Side-chain replacements in a minibinder against a bacterial heme oxygenase

The target was a bacterial heme oxygenase (mycobilin-producing).

Target sequence: MIVVHTRLPIKEEFQEQFLKHLQKRSHDELSAMEGFEGISILKPLTVPHMLPNNTFVIETKWKDLESFLGYTRSEAFKKSHENLPPQEWFAGAASVEVFEA

Starting minibinder sequence: SLSRYLLLFGSEEAKRLIRLLIRAVRRGDQRAADYVLLALYVFVMKQNNEKYWKVFFKVQDYVQNIFAARARGGGDDDDDDDDDDDDDDDQ

A model of the two together, with the target as the first chain:
């Protein structure tokens, strides 16, 4: 199983708007992709005495790497990038991490 | 041709990735091309720029069409080798 983390640092003042933006998005097309196994939206939580956390994580799960690569070539993937959040909401650069589970 | 995309991302990192992509396409290595496209995707995501997203998807479509055509035709003459590229890798 392949797990992909898309890490999105969001300024505190925009985090509620960003969460609503993510929740408005339909996952129907993603759920229909070959080898798709799940999605979770992880909202940042700052725990006392730890470093501040401003980073949302969109976690997607795939049968294998080929399934994820197939998604990156799909119309569903292109569509997911049509309504980007305002650039001013971001507290830093996005990143992507890929794991085997 | 893929060489037209060398300067559209405004970065030496992106230029290096496009050159790797050209080489992968030239040798028919679809797996290598997929990995380079993923790296380019991550680069474009970090830029968070709508113009670069549009360019990225054009590059991806172009590469997909090359490999799809090779799979259908089995033709050796469908070698989309972008010879207009400044292929000087000892620089």
């Amino acid at each position: 199983m392949i797990v992909v983390h898309t890490r999105l640092p969001i300024k505190e003042e925009f985090q509620e708007q960003f969460l609503k933006h993510l929740q408005k998005r339909s996952h129907d097309e993603l759920s229909a992709m070959e080898g798709f196994e799940g999605i979770s939206i992880l909202k940042p939580l700052t725990v006392p005495h730890m470093l501040p956390n401003n980073t949302f994580v969109i976690e997607t799960k795939w049968k294998d790497l080929e399934s994820f690569l197939g998604y990156t070539r799909s119309e569903a993937f292109k569509k997911s990038h049509e309504n980007l959040p305002p650039q001013e909401w971001f507290a830093g650069a996005a990143s992507v991490e890929v794991f085997e589970a | 041709s893929l060489s037209r995309y060398l300067l559209l991302f405004g970065s030496e990192e992106a230029k290096r990735l496009i050159r790797l992509l050209i080489r992968a396409v030239r040798r028919g290595d679809q797996r290598a091309a997929d990995y380079v496209l993923l790296a380019l995707y991550v680069f474009v995501m970090k830029q968070n720029n709508e113009k670069y997203w549009k360019v990225f998807f054009k590059v991806q479509d172009y590469v997909q069409n090359i490999f799809a055509a090779r799979a259908r035709g089995g033709g050796d003459d469908d070698d989309d080798d972008d010879d207009d590229d400044d292929d000087d890798d000892d620089q």

All structures and changes in binding described here were computed, not measured.

1. The first mutant changed binder Asp34 to Glu, and was expected to hurt binding relative to the starting design. Asp34, on helix 3, had rested against target Leu69 and formed a salt bridge with target Arg73. Glutamate kept the bridge but left Leu69 and brought its negative charge near target Glu66, a repulsion that may explain the result. The starting sequence remained the working design.

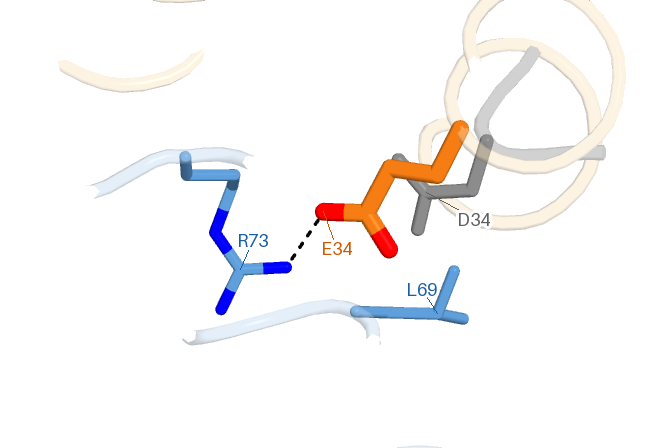
Binder Asp34 to Glu beside target Leu69 and Arg73, with the old side chain in gray, the new one in orange and target residues in blue. The close-ups each come from a single predicted structure, whose polar contacts are dashed; the discussion ignores those that don't recur across predictions.

2. Changing Met45 to Gly, also on helix 3, made no appreciable difference to predicted binding and was not kept. Methionine had lain across target Thr6, Ala94, Ser95 and Val96, whereas glycine only grazed Ala94. That packing apparently contributed less than its extent suggested.

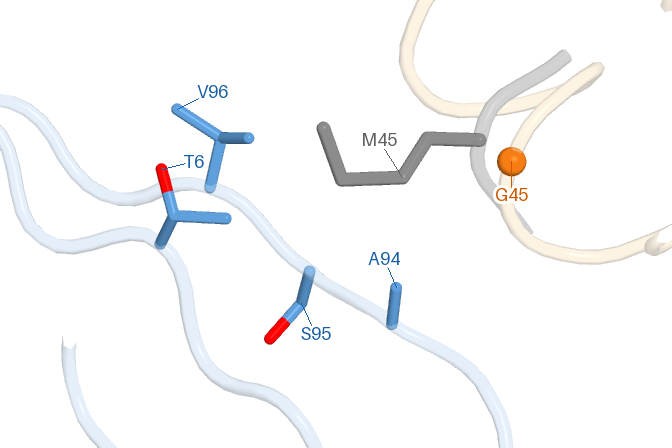
Binder Met45 to Gly, with target Thr6, Ala94, Ser95 and Val96.

3. Gln47 to Leu and Asp61 to Asn were together expected to neither help nor hurt, so the working design stood. Either residue at position 47 scarcely reached target Gln87. On helix 4, the salt bridge from Asp61 to target Lys78 became a hydrogen bond, suggesting that a neutral polar partner could serve this lysine.

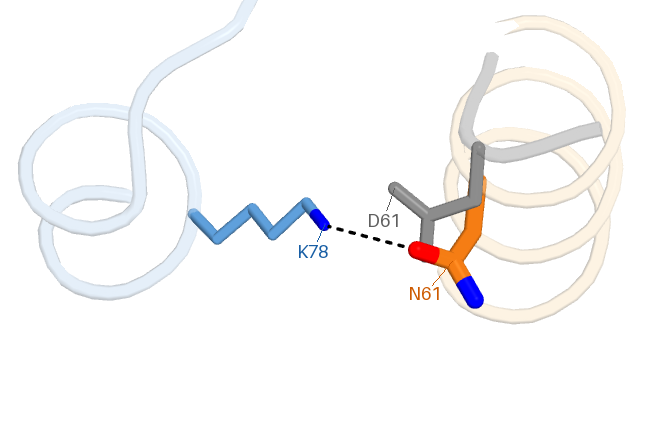
Binder Asp61 to Asn, with target Lys78.

4. A mutant combining Phe57 to Leu with Gln60 to Asn, both on helix 4, was expected to hurt and was set aside. The phenyl ring had contacted target Phe77, Lys78 and His81, of which the smaller leucine reached only Lys78. The shorter amide at position 60 lost its hydrogen bond to the backbone of target Thr72. Either loss of reach could have been responsible.

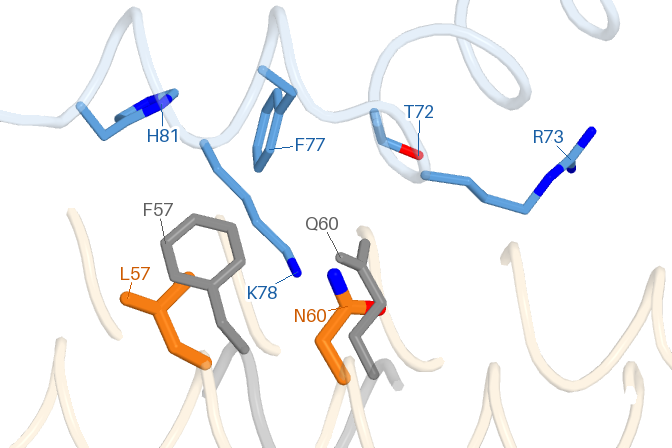
Binder Phe57 to Leu and Gln60 to Asn, with target Thr72, Arg73, Phe77, Lys78 and His81.

5. Lys46 to Ala with Val55 to Thr was expected to help, and both replacements entered the working design. Position 46, on helix 3, only brushed target Ala93 and Ala94 before and after, and position 55, on helix 4, had no consistent contact with the target. The contacts did not explain the gain.

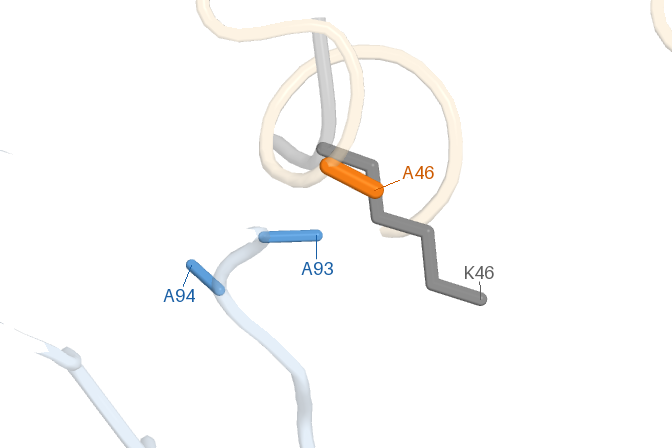
Binder Lys46 to Ala, with target Ala93 and Ala94.

6. Asp34 to Asn, Phe57 to Leu and Gln60 to Asn were jointly expected to hurt greatly, and none was retained. Asn34 gave up the salt bridge to target Arg73 and hydrogen-bonded to target Glu66. Leu57 kept target Phe77 and Lys78 but lost His81, while Asn60 bonded to target Thr72 and leaned on Arg73. Hydrogen bonds from binder Asn48 to target Gln87 and from binder Gln64 to target Arg73 also disappeared. The missing charge at position 34 may have deepened the penalty seen in mutant 4, although the working design had changed in between.

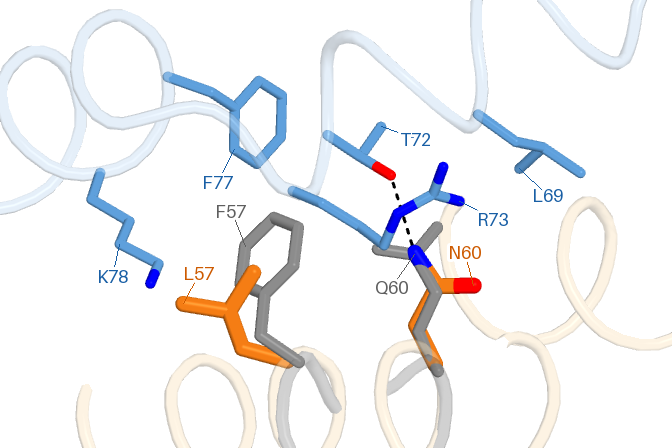
Binder Phe57 to Leu and Gln60 to Asn near target Leu69, Thr72, Arg73, Phe77 and Lys78, with the old binder laid onto the new pose.

7. The single replacement Trp53 to Met was expected to help, and it was carried forward. Both side chains packed from helix 4 against target His81 and Leu84. Elsewhere, the backbone of binder Gln47 gained a hydrogen bond to target Gln87, and binder Asp34 lost contact with target Leu69. Flexible methionine may have covered the same patch as the rigid indole while letting the binder settle more comfortably.

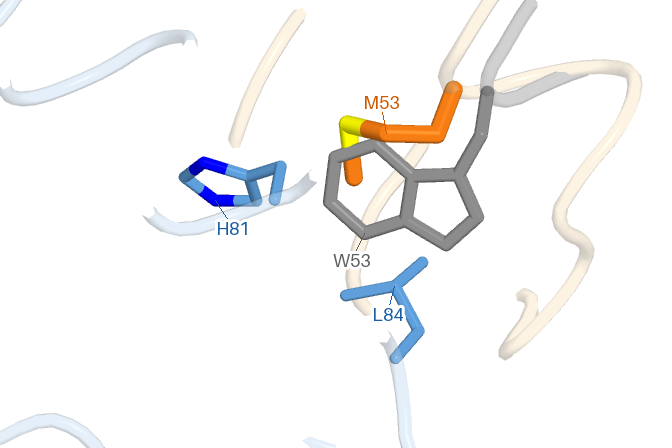
Binder Trp53 to Met, with target His81 and Leu84.

8. Leu38 to Ile, Tyr41 to Phe and Met45 to Leu, all on helix 3, left predicted binding about level and were not adopted. Position 38 shifted from target Phe68 and Leu69 to Leu69 and Thr72, and Leu45 retained only target Ala94. Phe41 stayed against target Phe77 and His81 but lacked the hydroxyl that had bonded to His81. Binder Met53 moved from target His81 to Glu82, and binder Glu50 gained contacts with target Asn83 and Leu84. The tyrosine hydrogen bond seemed dispensable here, though these gains may have masked its loss.

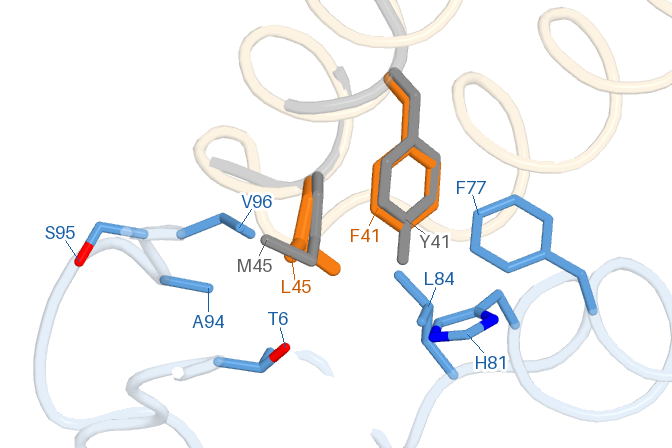
Binder Met45 to Leu and Tyr41 to Phe, with target Thr6, Phe77, His81, Leu84, Ala94, Ser95 and Val96.

9. Pairing Asp34 to Leu with Phe57 to Val was expected to hurt severely, and the mutant was dropped. Leu34 touched target Arg73 but could not pair with its charge. The short, branched Val57 held target Lys78 while losing Phe77 and His81. The lost salt bridge and the lost ring packing were both plausible causes.

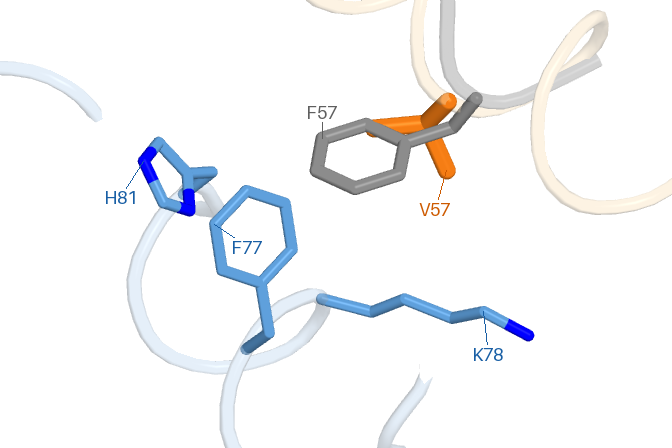
Binder Phe57 to Val, with target Phe77, Lys78 and His81.

10. With Ala46 to Gln and Asp61 to Glu, binding was expected to stay much the same, and neither was kept. Position 46 remained at the fringe of target Ala93 and Ala94. Glu61 lost the salt bridge to target Lys78, and the backbone bond from binder Gln47 to target Gln87 lapsed. As in mutant 3, the Lys78 bridge appeared to matter little.

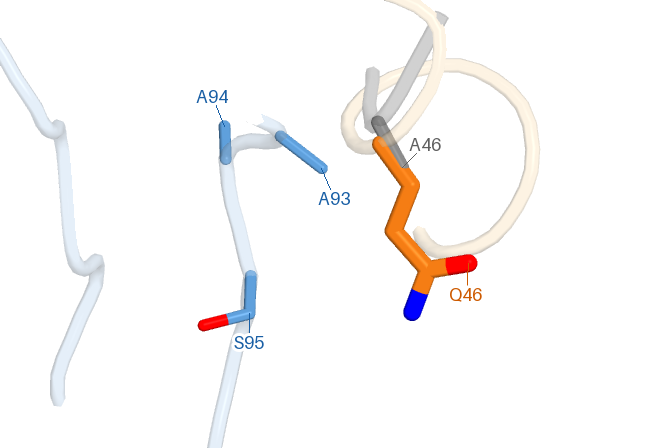
Binder Ala46 to Gln, with target Ala93, Ala94 and Ser95.

11. Arg31 to Lys with Gln64 to Asn was predicted to be neutral, leaving the working design unchanged. On helix 3, Lys31 formed a salt bridge with target Glu66, which arginine had only skimmed. On helix 4, Asn64 preserved the hydrogen bond to the backbone of target Arg73. Binder Asp61 came close to the like-charged target Glu75, perhaps offsetting the new bridge.

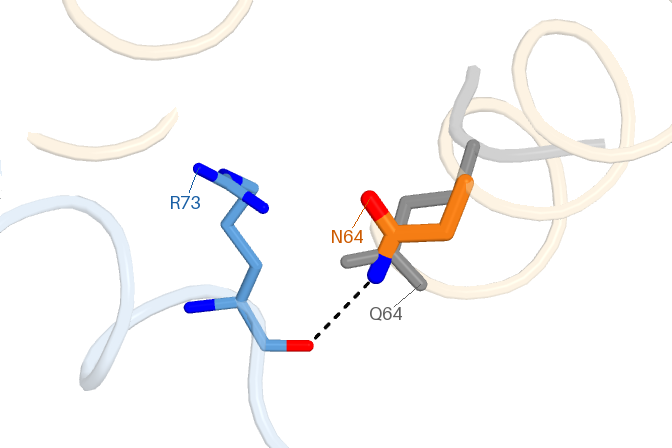
Binder Gln64 to Asn, with target Arg73.

12. Gln47 to His, Phe57 to Gln and Gln64 to Glu were expected to hurt by a wide margin and were discarded. His47 kept the backbone bond to target Gln87. Gln57 exchanged packing against target Phe77, Lys78 and His81 for a hydrogen bond to the Lys78 backbone. Glu64, whose carboxylate cannot donate a hydrogen bond, lost the link to the target Arg73 backbone, and binder Met45 left target Thr6. A polar amide probably suited the aromatic patch poorly, but its effect was not isolated.

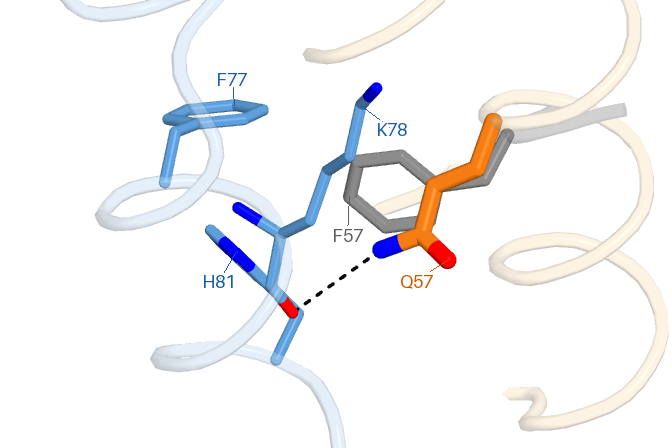
Binder Phe57 to Gln, with target Phe77, Lys78 and His81.

13. Tyr41 to Leu, made alongside Gln64 to Asn, was expected to hurt greatly and was not taken up. Leu41 still met target Phe77 but lost both packing and hydrogen bonding with His81, and Asn64 barely reached target Arg73. Binder Met45 also lost target Thr6 and Ala94, and binder Gln47 its bond to target Gln87. Because Phe41 and Asn64 had each been tolerated in earlier combinations, the missing ring was the likelier cause.

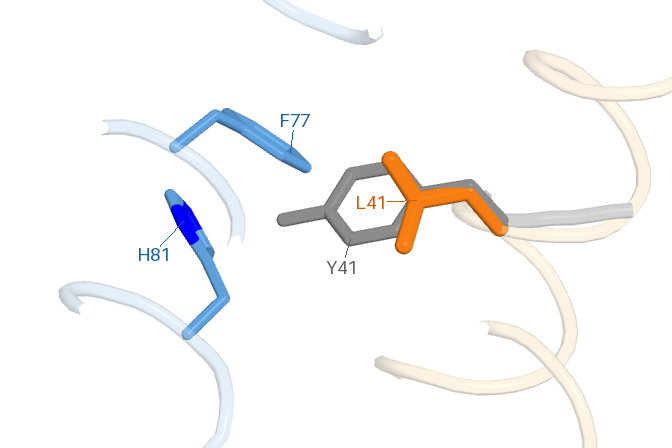
Binder Tyr41 to Leu, with target Phe77 and His81.

14. On its own, Gln64 to Asn was expected to have little effect, and the working design kept glutamine. The hydrogen bond to the target Arg73 backbone gave way to a glancing contact, while binder Asp34 regained target Leu69 and binder Asp61 approached target Glu75. This result pointed to Tyr41 to Leu as the main source of the preceding penalty.

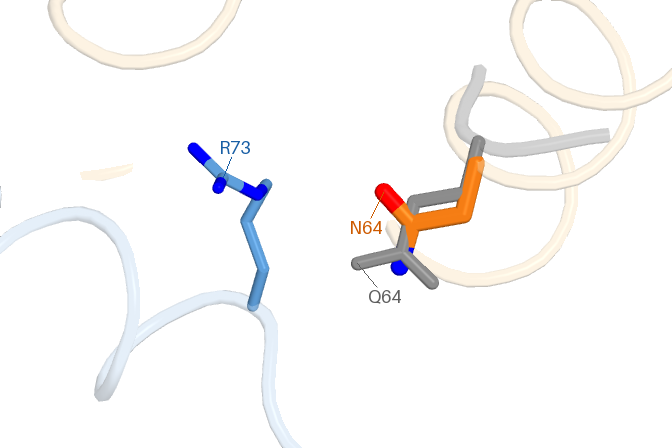
Binder Gln64 to Asn, shown against target Arg73.

15. The mutant carrying Leu38 to Phe, Val42 to Phe and Glu50 to Tyr was expected to hurt severely and was set aside. Phe38 added target Thr72 to its contacts with Phe68 and Leu69, and Phe42 stayed on target Val96. On helix 4, Tyr50 spread over target Leu84, Pro85 and Gln87 and bonded to the Pro85 backbone, where glutamate had hardly touched Leu84. However, binder Met53 lost Leu84 and binder Gln47 lost its bond to Gln87. The added bulk may have disturbed the existing fit despite the new contacts.

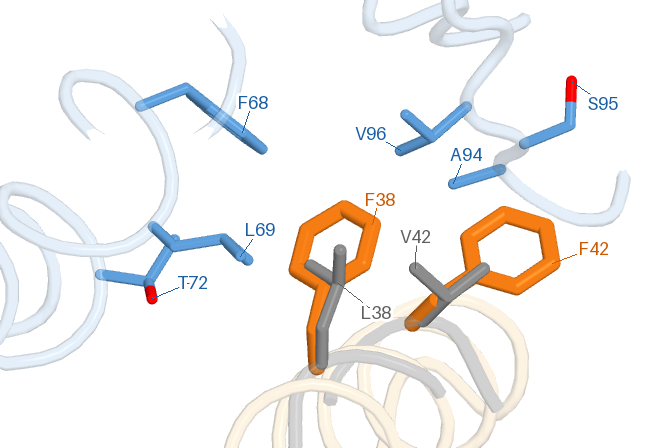
Binder Leu38 to Phe and Val42 to Phe, with target Phe68, Leu69, Thr72, Ala94, Ser95 and Val96.

16. Leu38 to Val, Tyr41 to His and Phe57 to Tyr were together expected to hurt greatly, and none was kept. The original residues had covered target Phe68, Leu69, Phe77, Lys78 and His81. The mutant could not be placed reliably on the target, so there were no new contacts from which to explain the loss.

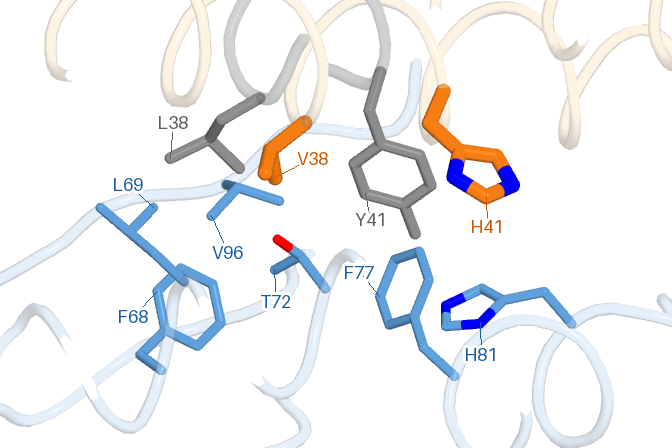
Binder Leu38 to Val and Tyr41 to His, with target Phe68, Leu69, Thr72, Phe77, His81 and Val96.

17. Combining Arg31 to Phe, Asn48 to Glu and Phe57 to Met was expected to hurt by a large margin, so the working design stood. Phe31 lost a marginal contact with target Glu66, and Met57 retained target Phe77, Lys78 and His81. In the loop between helices 3 and 4, Asn48 had hydrogen-bonded to target Gln87 and the Gly92 backbone. Glu48 lost those bonds, though it stayed against target Phe90 and bonded to the Ala94 backbone. Placing a charge in this loop was a plausible but unproven cause.

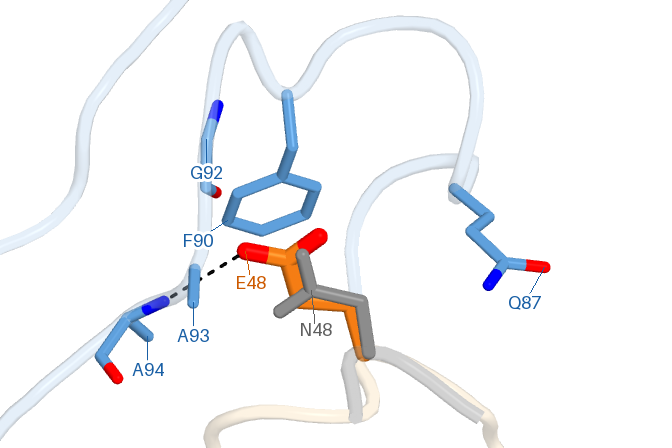
Binder Asn48 to Glu, with target Gln87, Phe90, Gly92, Ala93 and Ala94.

18. Phe57 to Leu, Gln60 to Asn and Gln64 to Asn were together expected to help, and all entered the working design. Unlike in mutant 4, Leu57 preserved packing with target Phe77, Lys78 and His81, and Asn60 kept the bond to the target Thr72 backbone. Asn64 lay against target Arg73 instead of bonding to its backbone. Binder Asp34 and Phe56 gained packing with target Leu69 and Phe77, respectively, and binder Asn48 bonded to the target Ala94 backbone, while binder Tyr35 and Met45 lost target Leu65 and Thr6. Shortening these side chains together may have seated helix 4 more closely, although the replacements adopted since mutant 4 could also have contributed.

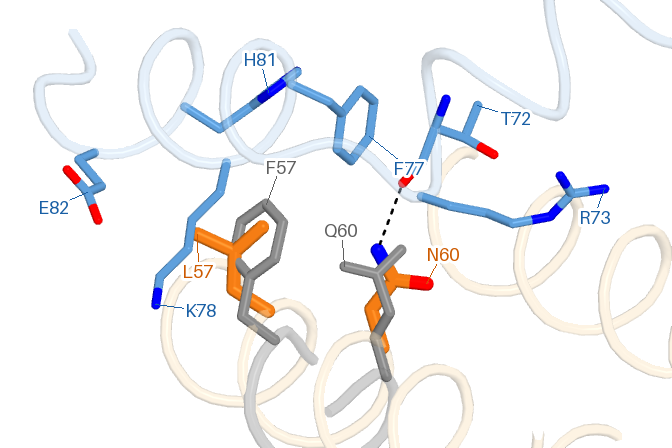
Binder Phe57 to Leu and Gln60 to Asn, with target Thr72, Arg73, Phe77, Lys78, His81 and Glu82.

Mutant 18 was the best design overall, with a confidently modelled interface and predicted binding far better than that of the start. It carried Lys46 to Ala, Trp53 to Met, Val55 to Thr, Phe57 to Leu, Gln60 to Asn and Gln64 to Asn.

Final sequence: SLSRYLLLFGSEEAKRLIRLLIRAVRRGDQRAADYVLLALYVFVMAQNNEKYMKTFLKVNDYVNNIFAARARGGGDDDDDDDDDDDDDDDQ

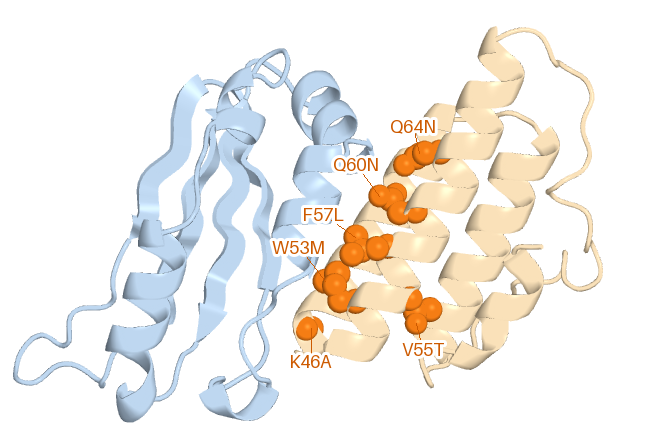
The whole final complex, with the target in pale blue, the binder in pale orange and side chains that differ from the start as orange spheres.

The predictions favored a binder that covered target Phe77, Lys78, His81 and Leu84 with largely nonpolar side chains: Tyr or perhaps Phe at binder position 41, Met rather than Trp at 53, and Phe or Leu at 57. Leu57 was favored only alongside Asn60 and Asn64 in the later working design. Around this patch, the preferred designs kept binder Asp34 paired with target Arg73, modest aliphatic residues at binder positions 38 and 42 against target Phe68 and Val96, and binder Asn48 hydrogen-bonded to the target backbone near Gly92. Binder positions 45, 61 and 64 appeared more tolerant.

The clearest change to avoid was exchanging the ring at binder position 41 for leucine, and lengthening Asp34 to Glu was also disfavored. On the weaker evidence of combined replacements, the predictions argued against an uncharged residue at 34, Val or Gln at 57, Glu at 48, and aromatic bulk added together at 38, 42 and 50.